Q: What chemical problem does this site pose for a nanobody? The target is a transglycosylase SLT domain-containing protein from Gammaproteobacteria.

Target sequence: MRKHFQAFLSVALTLTLSGHAIADIDNCFMEAAGRYKVPAKLLKAIALVESNNKTDAINGKNSDGSRDYGLMQINSQHLERLQPYRITAPVLVRDPCTNIHVGAWILAENLVTTKGNLWAAVGAYNAGFSTKPKVQKARRKYVAKVRNALQRIGE

Starting nanobody: QVQLQESGGGLVQAGGSLRLTCALSERSFLLAALGWFRQPPGKEREFVASLRLSSGRTHYTDSVKGRFTISRDNAENTLYLQMNSLKTEDTAVYYCAASATYSGLSPEDYAYWGQGTQVTVSS

A model of the two together, with the target as the first chain:
């Protein structure tokens, strides 16, 4: 996830054509949370921070040339390992339920890497695991945004 | 890679039953759905039933509702199709398939396929 330079962008290619009922997307968050053993409200908070809940969001402004796709802003670095499953960039944009499940899977992988440290896993969702001070700051900034979004969702 | 192998096909009289089995070679964290498709003689492959892995929710084509049941044994990594009250129009090659997307019921949405098993229903 290489998003720390472009956070909160209402991305230049964002299309707000949401045809989905909120209940259908909410069911996808609950299902993905149960399957990958991550909190559903946390996934919703990440989606709010990443795309403002816009299922068709595309970010092409990452400094490393990567792109981010859809509701959970799945980074193009994952496309190679998604290819055997036929999960392509167009799928990640047009199928929000698949997008949510991929995002949950990535967060769950981070949680394994951080040995259950939830907020370290969340920070890494955006900025990865580098020990460089710039990346450590990006992780902390992202975690703060996700905590704020959790308050707004859970009130 | 996920590999799929069907078994349990054969010849059966109308009104009879068969149980198809599909063995999967591995579990994948990204598989979204398992399904059964069939190809009747001279026709294109068509959807029969699917099972959503994240919820267990099932879907059936109208012509098999109430007669066919899709199910899974998670411990054995096995998908089943129980086919009851078989009709001659159920004659087809039956395929199991796996998808990693949540959006479709078409063959194009499924990335992994078995080789098929013949089911023949005689009157």
């Amino acid at each position: 996830m290489r998003k720390h330079f472009q956070a909160f962008l209402s991305v230049a290619l964002t299309l707000t054509l949401s045809g989905h009922a909120i209940a259908d997307i909410d069911n996808c968050f609950m299902e993905a949370a149960g399957r990958y053993k991550v909190p559903a409200k946390l996934l919703k908070a990440i989606a709010l921070v990443e795309s403002n809940n816009k299922t068709d969001a595309i970010n092409g402004k990452n400094s490393d040339g990567s792109r981010d796709y859809g509701l959970m802003q799945i980074n193009s670095q994952h496309l190679e390992r998604l290819q055997p499953y036929r999960i392509t960039a167009p799928v990640l944009v047009r199928d929000p339920c698949t997008n949510i499940h991929v995002g949950a899977w990535i967060l769950a992988e981070n949680l394994v890497t951080t040995k259950g440290n939830l907020w370290a896993a969340v920070g890494a969702y955006n900025a990865g695991f580098s020990t460089k001070p710039k990346v450590q700051k990006a992780r902390r900034k992202y975690v703060a945004k996700v905590r704020n979004a959790l308050q707004r969702i859970g009130e | 890679q996920v590999q799929l192998q069907e078994s349990g096909g054969g010849l059966v009289q109308a009104g009879g039953s068969l149980r198809l089995t599909c063995a999967l070679s591995e579990r994948s964290f990204l598989l979204a759905a398992l399904g059964w498709f069939r190809q009747p003689p001279g026709k294109e492959r068509e959807f029969v039933a699917s099972l959503r892995l994240s919820s267990g929710r099932t879907h059936y084509t109208d012509s098999v509702k109430g007669r066919f049941t899709i199910s899974r044994d998670n411990a054995e990594n096995t998908l089943y199709l129980q086919m009851n009250s078989l009709k001659t129009e159920d004659t087809a090659v039956y395929y199991c398939a796996a998808s990693a997307t949540y959006s479709g019921l078409s063959p194009e949405d499924y990335a992994y396929w078995g080789q098929g098993t013949q089911v023949t229903v005689s009157s």

A: The mostly helical site mixes charges with oily surface, so a binder must supply polar partners while covering nonpolar groups. The target presents acidic Glu31 and Asp95, basic Arg35 and Arg86, and the rings of Tyr85, His101 and Trp105. Numbering runs sequentially along each chain, without an antibody scheme. Every structure and outcome here is a prediction, with no measurement behind it.

Q: The starting nanobody is the working design, and each variant is compared with the working design of the moment. What does S55R do in its CDR2 loop?

A: It ranks far worse. The binder's Ser55 rests against the target's Glu31, so arginine might seem a natural partner, but the variant has no reliable docked structure. A long side chain may not fit here, however suitable its charge.

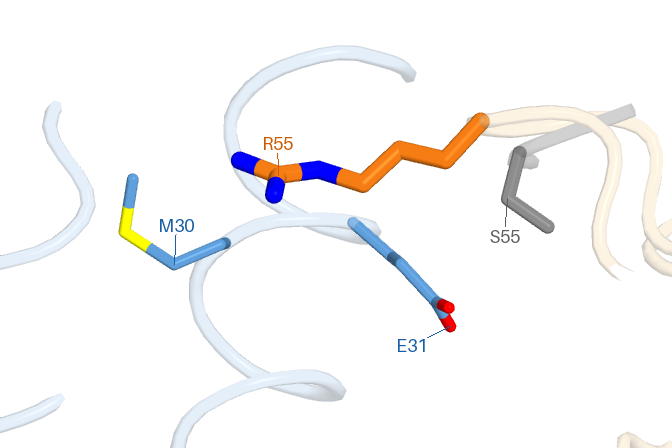
S55R near target Met30 and Glu31, with the old side chain gray, the new one orange and target residues blue. Here and below, any dashes link polar atoms that lie close in one sampled model; the description keeps to bonds found in a majority of the models.

Q: What about Y102W, in CDR3?

A: Predicted binding is greatly reduced. The binder's Tyr102 lies against target Cys97, Thr98 and His101, hydrogen-bonds to Arg35 and His101, and uses its backbone to bond to Asp95 and Thr98. Tryptophan is wider and lacks the hydroxyl, either of which could explain why no convincing complex forms in the model.

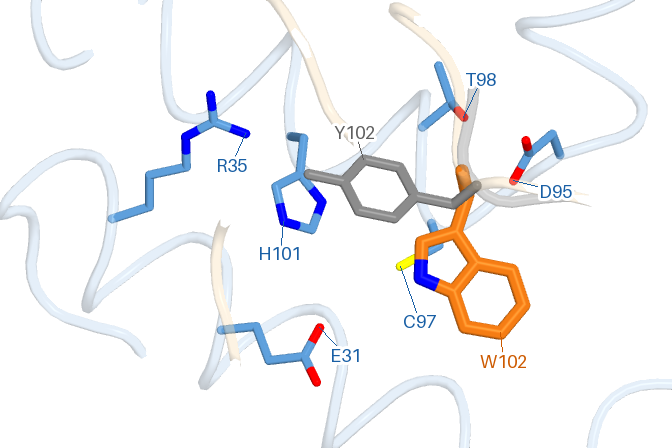
Y102W overlaid on the earlier pose, with target Arg35, Asp95, Cys97, Thr98 and His101.

Q: How does S28I+S54N+S103V fare, with one mutation in each loop?

A: The calculation strongly disfavors it. These three binder serines hydrogen-bond to target Tyr85, Glu31 and Asp95, respectively. Isoleucine and valine cannot make such side-chain bonds, and asparagine has a different reach. The binding geometry becomes uncertain, and no single mutation can be blamed.

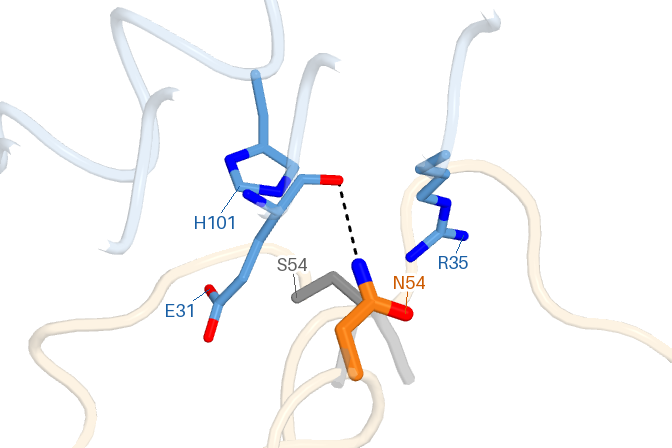
S54N beside target Glu31, Arg35 and His101.

Q: And S55Y?

A: This is a much poorer predicted binder. Tyrosine keeps a hydroxyl but puts a large ring where serine touches the target's Glu31, and the model finds no dependable placement. Together with the arginine result, this suggests limited room.

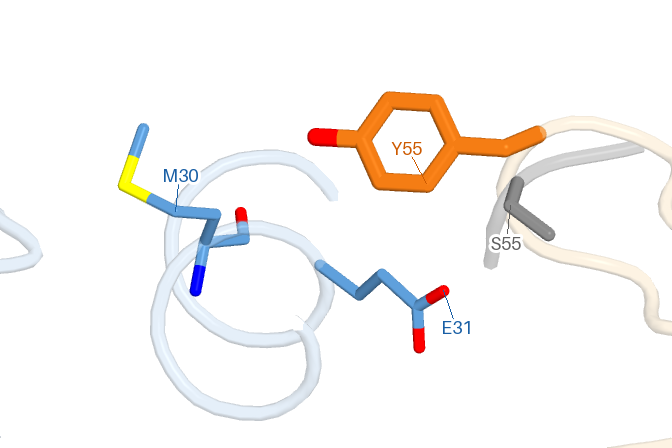
S55Y beside target Met30 and Glu31.

Q: What happens next door with S54L?

A: It ranks worse. The binder's Ser54 both touches and hydrogen-bonds to the target's Glu31. Leucine would put hydrocarbon beside that carboxylate with no donor to offer, a plausible reason why the docking becomes unreliable.

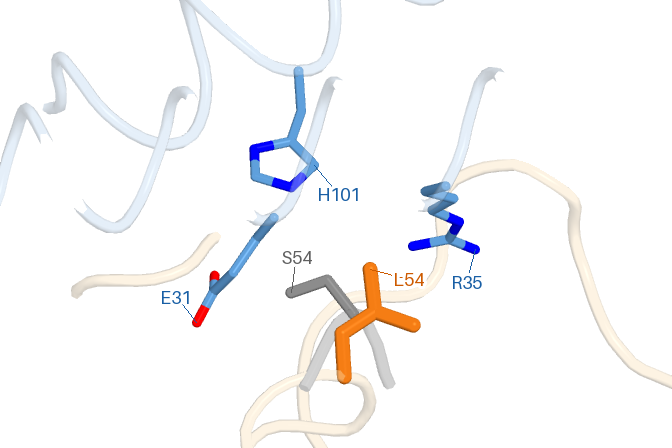
S54L with target Glu31, Arg35 and His101.

Q: And R52I, in the same loop?

A: The mutation is computed to be unfavorable. The binder's Arg52 lies against the target's Glu31 and forms a salt bridge with it. Isoleucine has neither the charge nor the reach for that, and no well-defined complex emerges.

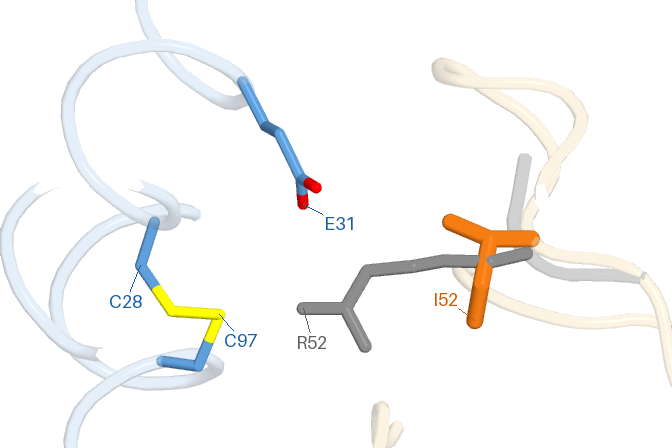
R52I overlaid on the earlier pose, with target Cys28, Glu31 and Cys97.

Q: What if CDR2 takes R52Y+S55T+R57G?

A: That variant ranks far worse, with its position on the target unresolved. All three original residues face the target's Glu31, though Arg57 only grazes it. Removing two positive charges, including the salt bridge, probably suits this acidic spot poorly, but the mutations are not separated.

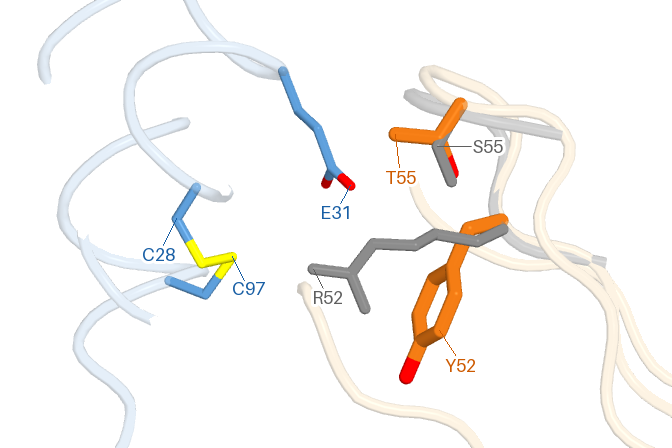
R52Y+S55T overlaid on the earlier pose, with target Cys28, Glu31 and Cys97.

Q: How about L30F+L53V+S54R, across CDR1 and CDR2?

A: Predicted binding is sharply reduced. In the working design, Leu30 nestles against target Tyr85 and Trp105, Leu53 brushes Arg35, and Ser54 bonds to Glu31. Phenylalanine and arginine could both crowd the interface, although without a trustworthy structure the cause stays open.

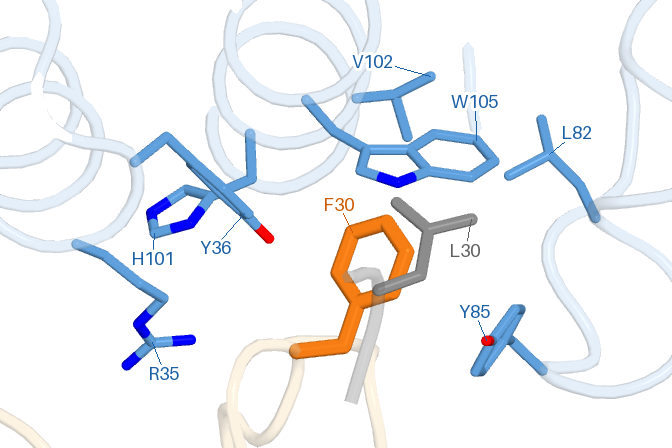
L30F among target residues including Tyr36, Leu82, Tyr85 and Trp105.

Q: And L30Q+S54N+Y112W?

A: The calculation disfavors it and yields no settled arrangement. Glutamine brings a polar amide to the target's Tyr85 and Trp105, and asparagine changes the donor facing Glu31. Tryptophan replaces the binder's Tyr112, which touches target Tyr85 and bonds to the Pro84 backbone. Any of these could contribute.

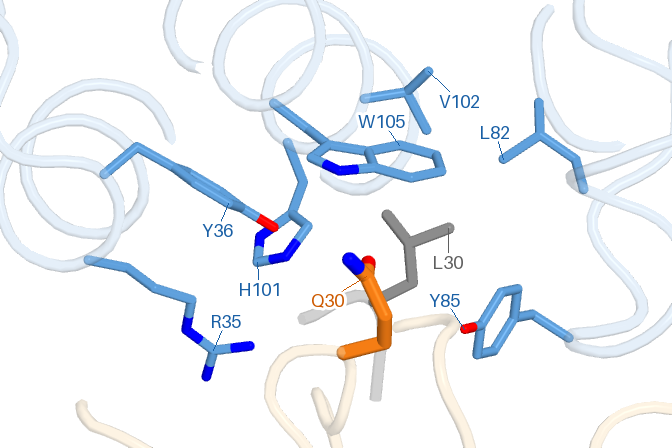
L30Q among target residues including Tyr36, Leu82, Tyr85 and Trp105.

Q: What does A100T do in CDR3?

A: It ranks better and becomes the working design. Alanine sits against target Tyr85 and Ile87. Threonine gives up the Ile87 contact but keeps Tyr85 and hydrogen-bonds to its backbone. Elsewhere, the binder's Ser54 now touches and bonds to target His101, and a backbone bond to target Arg86 moves from the binder's Tyr110 to Ala111. The gain may reflect both the new hydroxyl and this resettling.

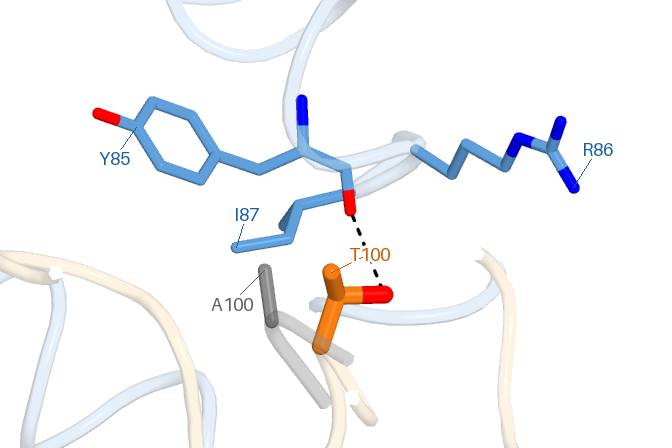
A100T with target Tyr85, Arg86 and Ile87.

Q: On that background, what about S28N in CDR1?

A: Predicted binding is essentially unchanged, so serine stays. Both residues hydrogen-bond to the target's Arg35 through their backbone, which may be why the side-chain swap matters little.

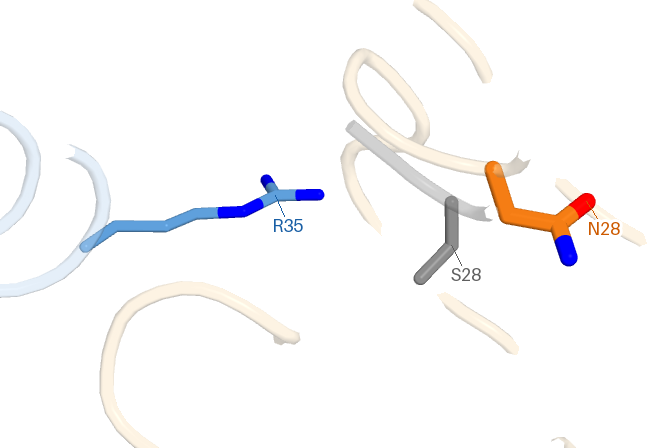
S28N beside target Arg35.

Q: And Y102E?

A: It is computed to be highly unfavorable, and the model cannot place the nanobody with confidence. Glutamate removes the ring lying on target Cys97, Thr98 and His101. It could in principle pair with Arg35, but would also bring negative charge near Glu31 and Asp95. With tryptophan also disfavored, the site seems to suit tyrosine's particular shape and hydroxyl.

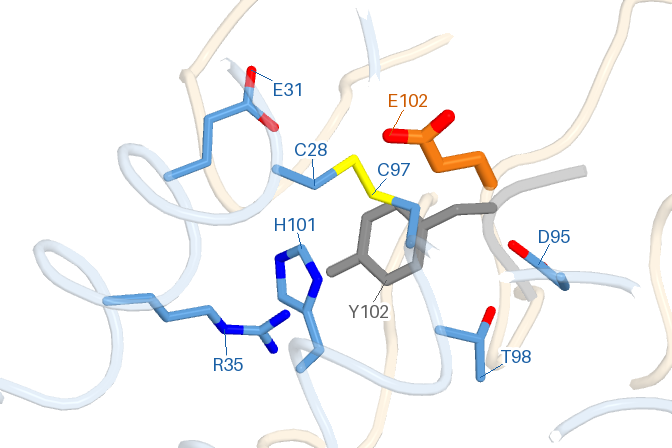
Y102E overlaid on the earlier pose, with target Glu31, Arg35, Asp95, Cys97, Thr98 and His101.

Q: What does Y112D do at the end of CDR3?

A: It makes a poorer predicted binder. Aspartate gains a salt bridge with the target's Arg86 but loses tyrosine's hydrogen bond to the Pro84 backbone. Charged groups are costly to strip of water, so the new pair may not repay what is lost.

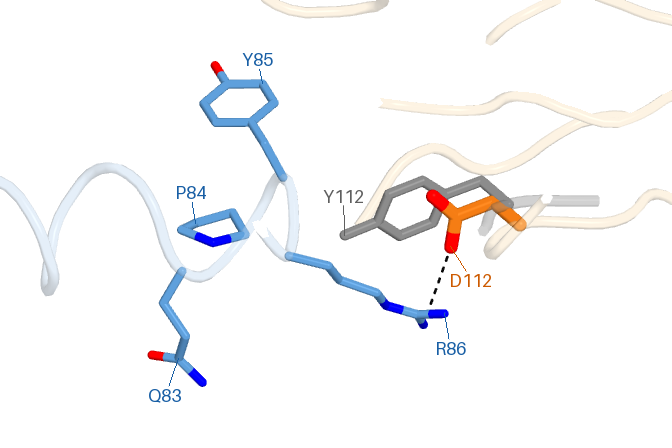
Y112D with target Gln83, Pro84, Tyr85 and Arg86.

Q: How does S55N+T100A+P107E compare?

A: It ranks worse. The binder's Asn55 gains a hydrogen bond to target Glu31, while Ala100 trades the bond to the Tyr85 backbone for contact with Ile87. Position 107 has no lasting target contact either way. Binder Ser54 loses target His101, Ser28 exchanges its bond to Arg35 for one to Tyr85, and Phe29 comes against Trp105. These mixed shifts do not identify a cause.

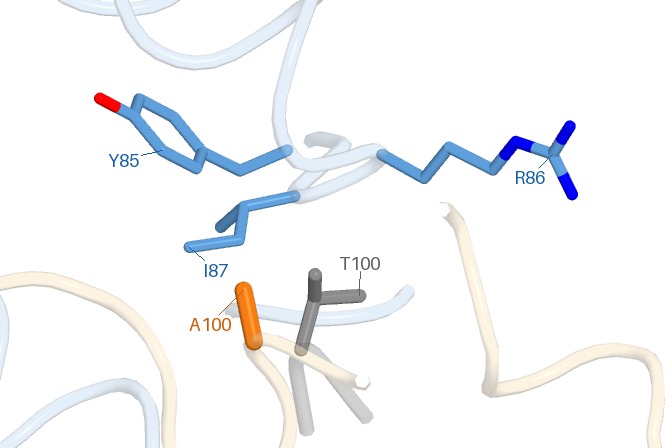
T100A with target Tyr85, Arg86 and Ile87.

Q: What about F29P, in CDR1?

A: Predicted binding is improved, and this variant becomes the working design. Proline preserves the backbone hydrogen bonds to target Arg35 and Tyr36 and adds contact with Trp105, although the binder's Ser28 loses its backbone bond to Arg35. Proline restricts the backbone, so it may hold the loop in a useful shape while offering a compact nonpolar surface.

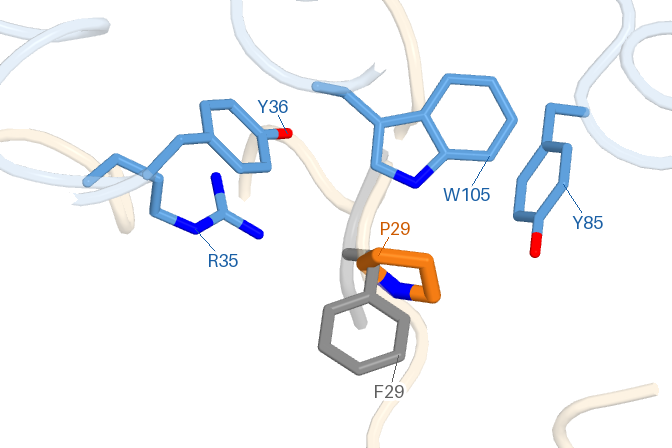
F29P with target Arg35, Tyr36, Tyr85 and Trp105.

Q: And S28N+T100A+T101I?

A: The calculation favors it, and all three mutations are carried forward. The binder's Thr101 only skims the target, whereas Ile101 presses against Arg86 and Val91. Asn28 keeps serine's bond to target Tyr85, rests against that residue and restores the backbone bond to Arg35. Ala100 again trades its hydrogen bond for contact with Ile87. The binder's Ser103 also gains a backbone bond to target Asp95, and Ala111 meets Tyr85.

Added nonpolar contact from isoleucine is a tempting explanation, since S28N alone was neutral and threonine earlier outranked alanine at 100. But the background has changed, and T101I is never isolated.

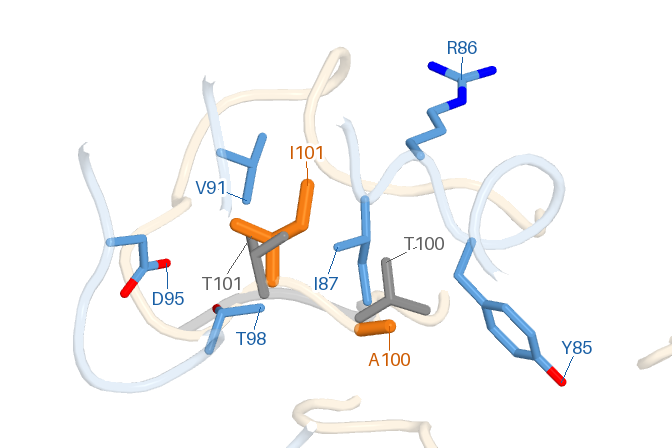
T101I+T100A with target Tyr85, Arg86, Ile87, Val91, Asp95 and Thr98.

Q: What happens with N28G?

A: It is a better predicted binder and becomes the working design. Glycine keeps the backbone bond to target Arg35 and gives up asparagine's contacts with Tyr85, which the binder's Pro29 and Leu31 now lie against. Binder Tyr102 loses its bond to Arg35. Removing the side chain may let CDR1 settle more closely around the target's Tyr85.

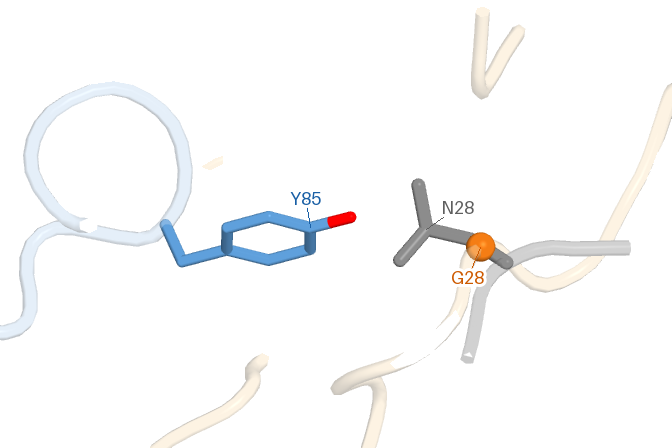
N28G beside target Tyr85.

Q: And P29Y+S54R+Y102T?

A: It ranks far worse, with no credible docking, and is not kept. Tyrosine replaces the compact proline against target Tyr85 and Trp105, arginine replaces the small donor to Glu31, and threonine removes the ring against Cys97, Thr98 and His101. With all three loops altered, the loss cannot be apportioned.

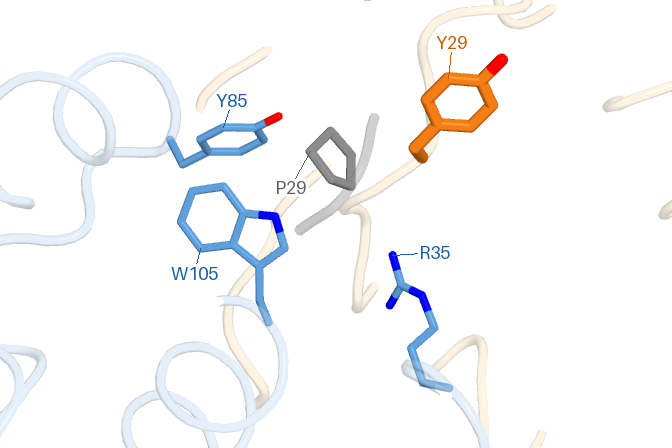
P29Y overlaid on the earlier pose, with target Arg35, Tyr85 and Trp105.

Q: Which design comes out best overall?

A: It is the one carrying S28G+F29P+T101I, with position 100 back at alanine. It ranks far better than the start, and its interface is predicted with confidence.

Final nanobody: QVQLQESGGGLVQAGGSLRLTCALSERGPLLAALGWFRQPPGKEREFVASLRLSSGRTHYTDSVKGRFTISRDNAENTLYLQMNSLKTEDTAVYYCAASAIYSGLSPEDYAYWGQGTQVTVSS

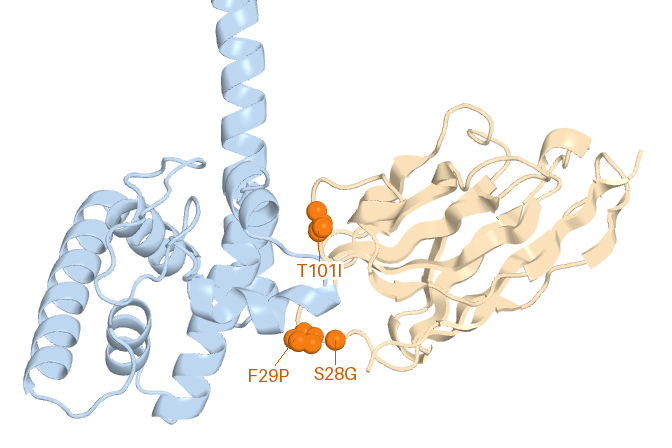
The whole final complex, with the target pale blue, the binder pale orange and side chains that differ from the start as orange spheres.

Q: So what does this target want from a binder?

A: In CDR1, the predictions favor a compact loop. Gly28, Pro29 and Leu31 offer backbone bonds to target Arg35, while Pro29 and Leu30 cover Tyr85 and Trp105. In CDR2, they favor positive Arg52 and the small donor Ser54 facing target Glu31, with a small residue at 55.

In CDR3, they favor Tyr102 against target Cys97, Thr98 and His101, and Tyr112 bonding to the Pro84 backbone. The best design also has Ser103 bonding to target Asp95, small Ala100 against Tyr85 and Ile87, and nonpolar Ile101 against Arg86 and Val91, though Ser103 and Ile101 are never changed alone and threonine also serves at 100.

The predictions argue against bulky residues at binder positions 54 and 55, removing the charge at 52, and replacing Tyr102. They also caution against giving up an existing contact for a possible charge pair: even the salt bridge that does form, from Asp112, comes with poorer predicted binding.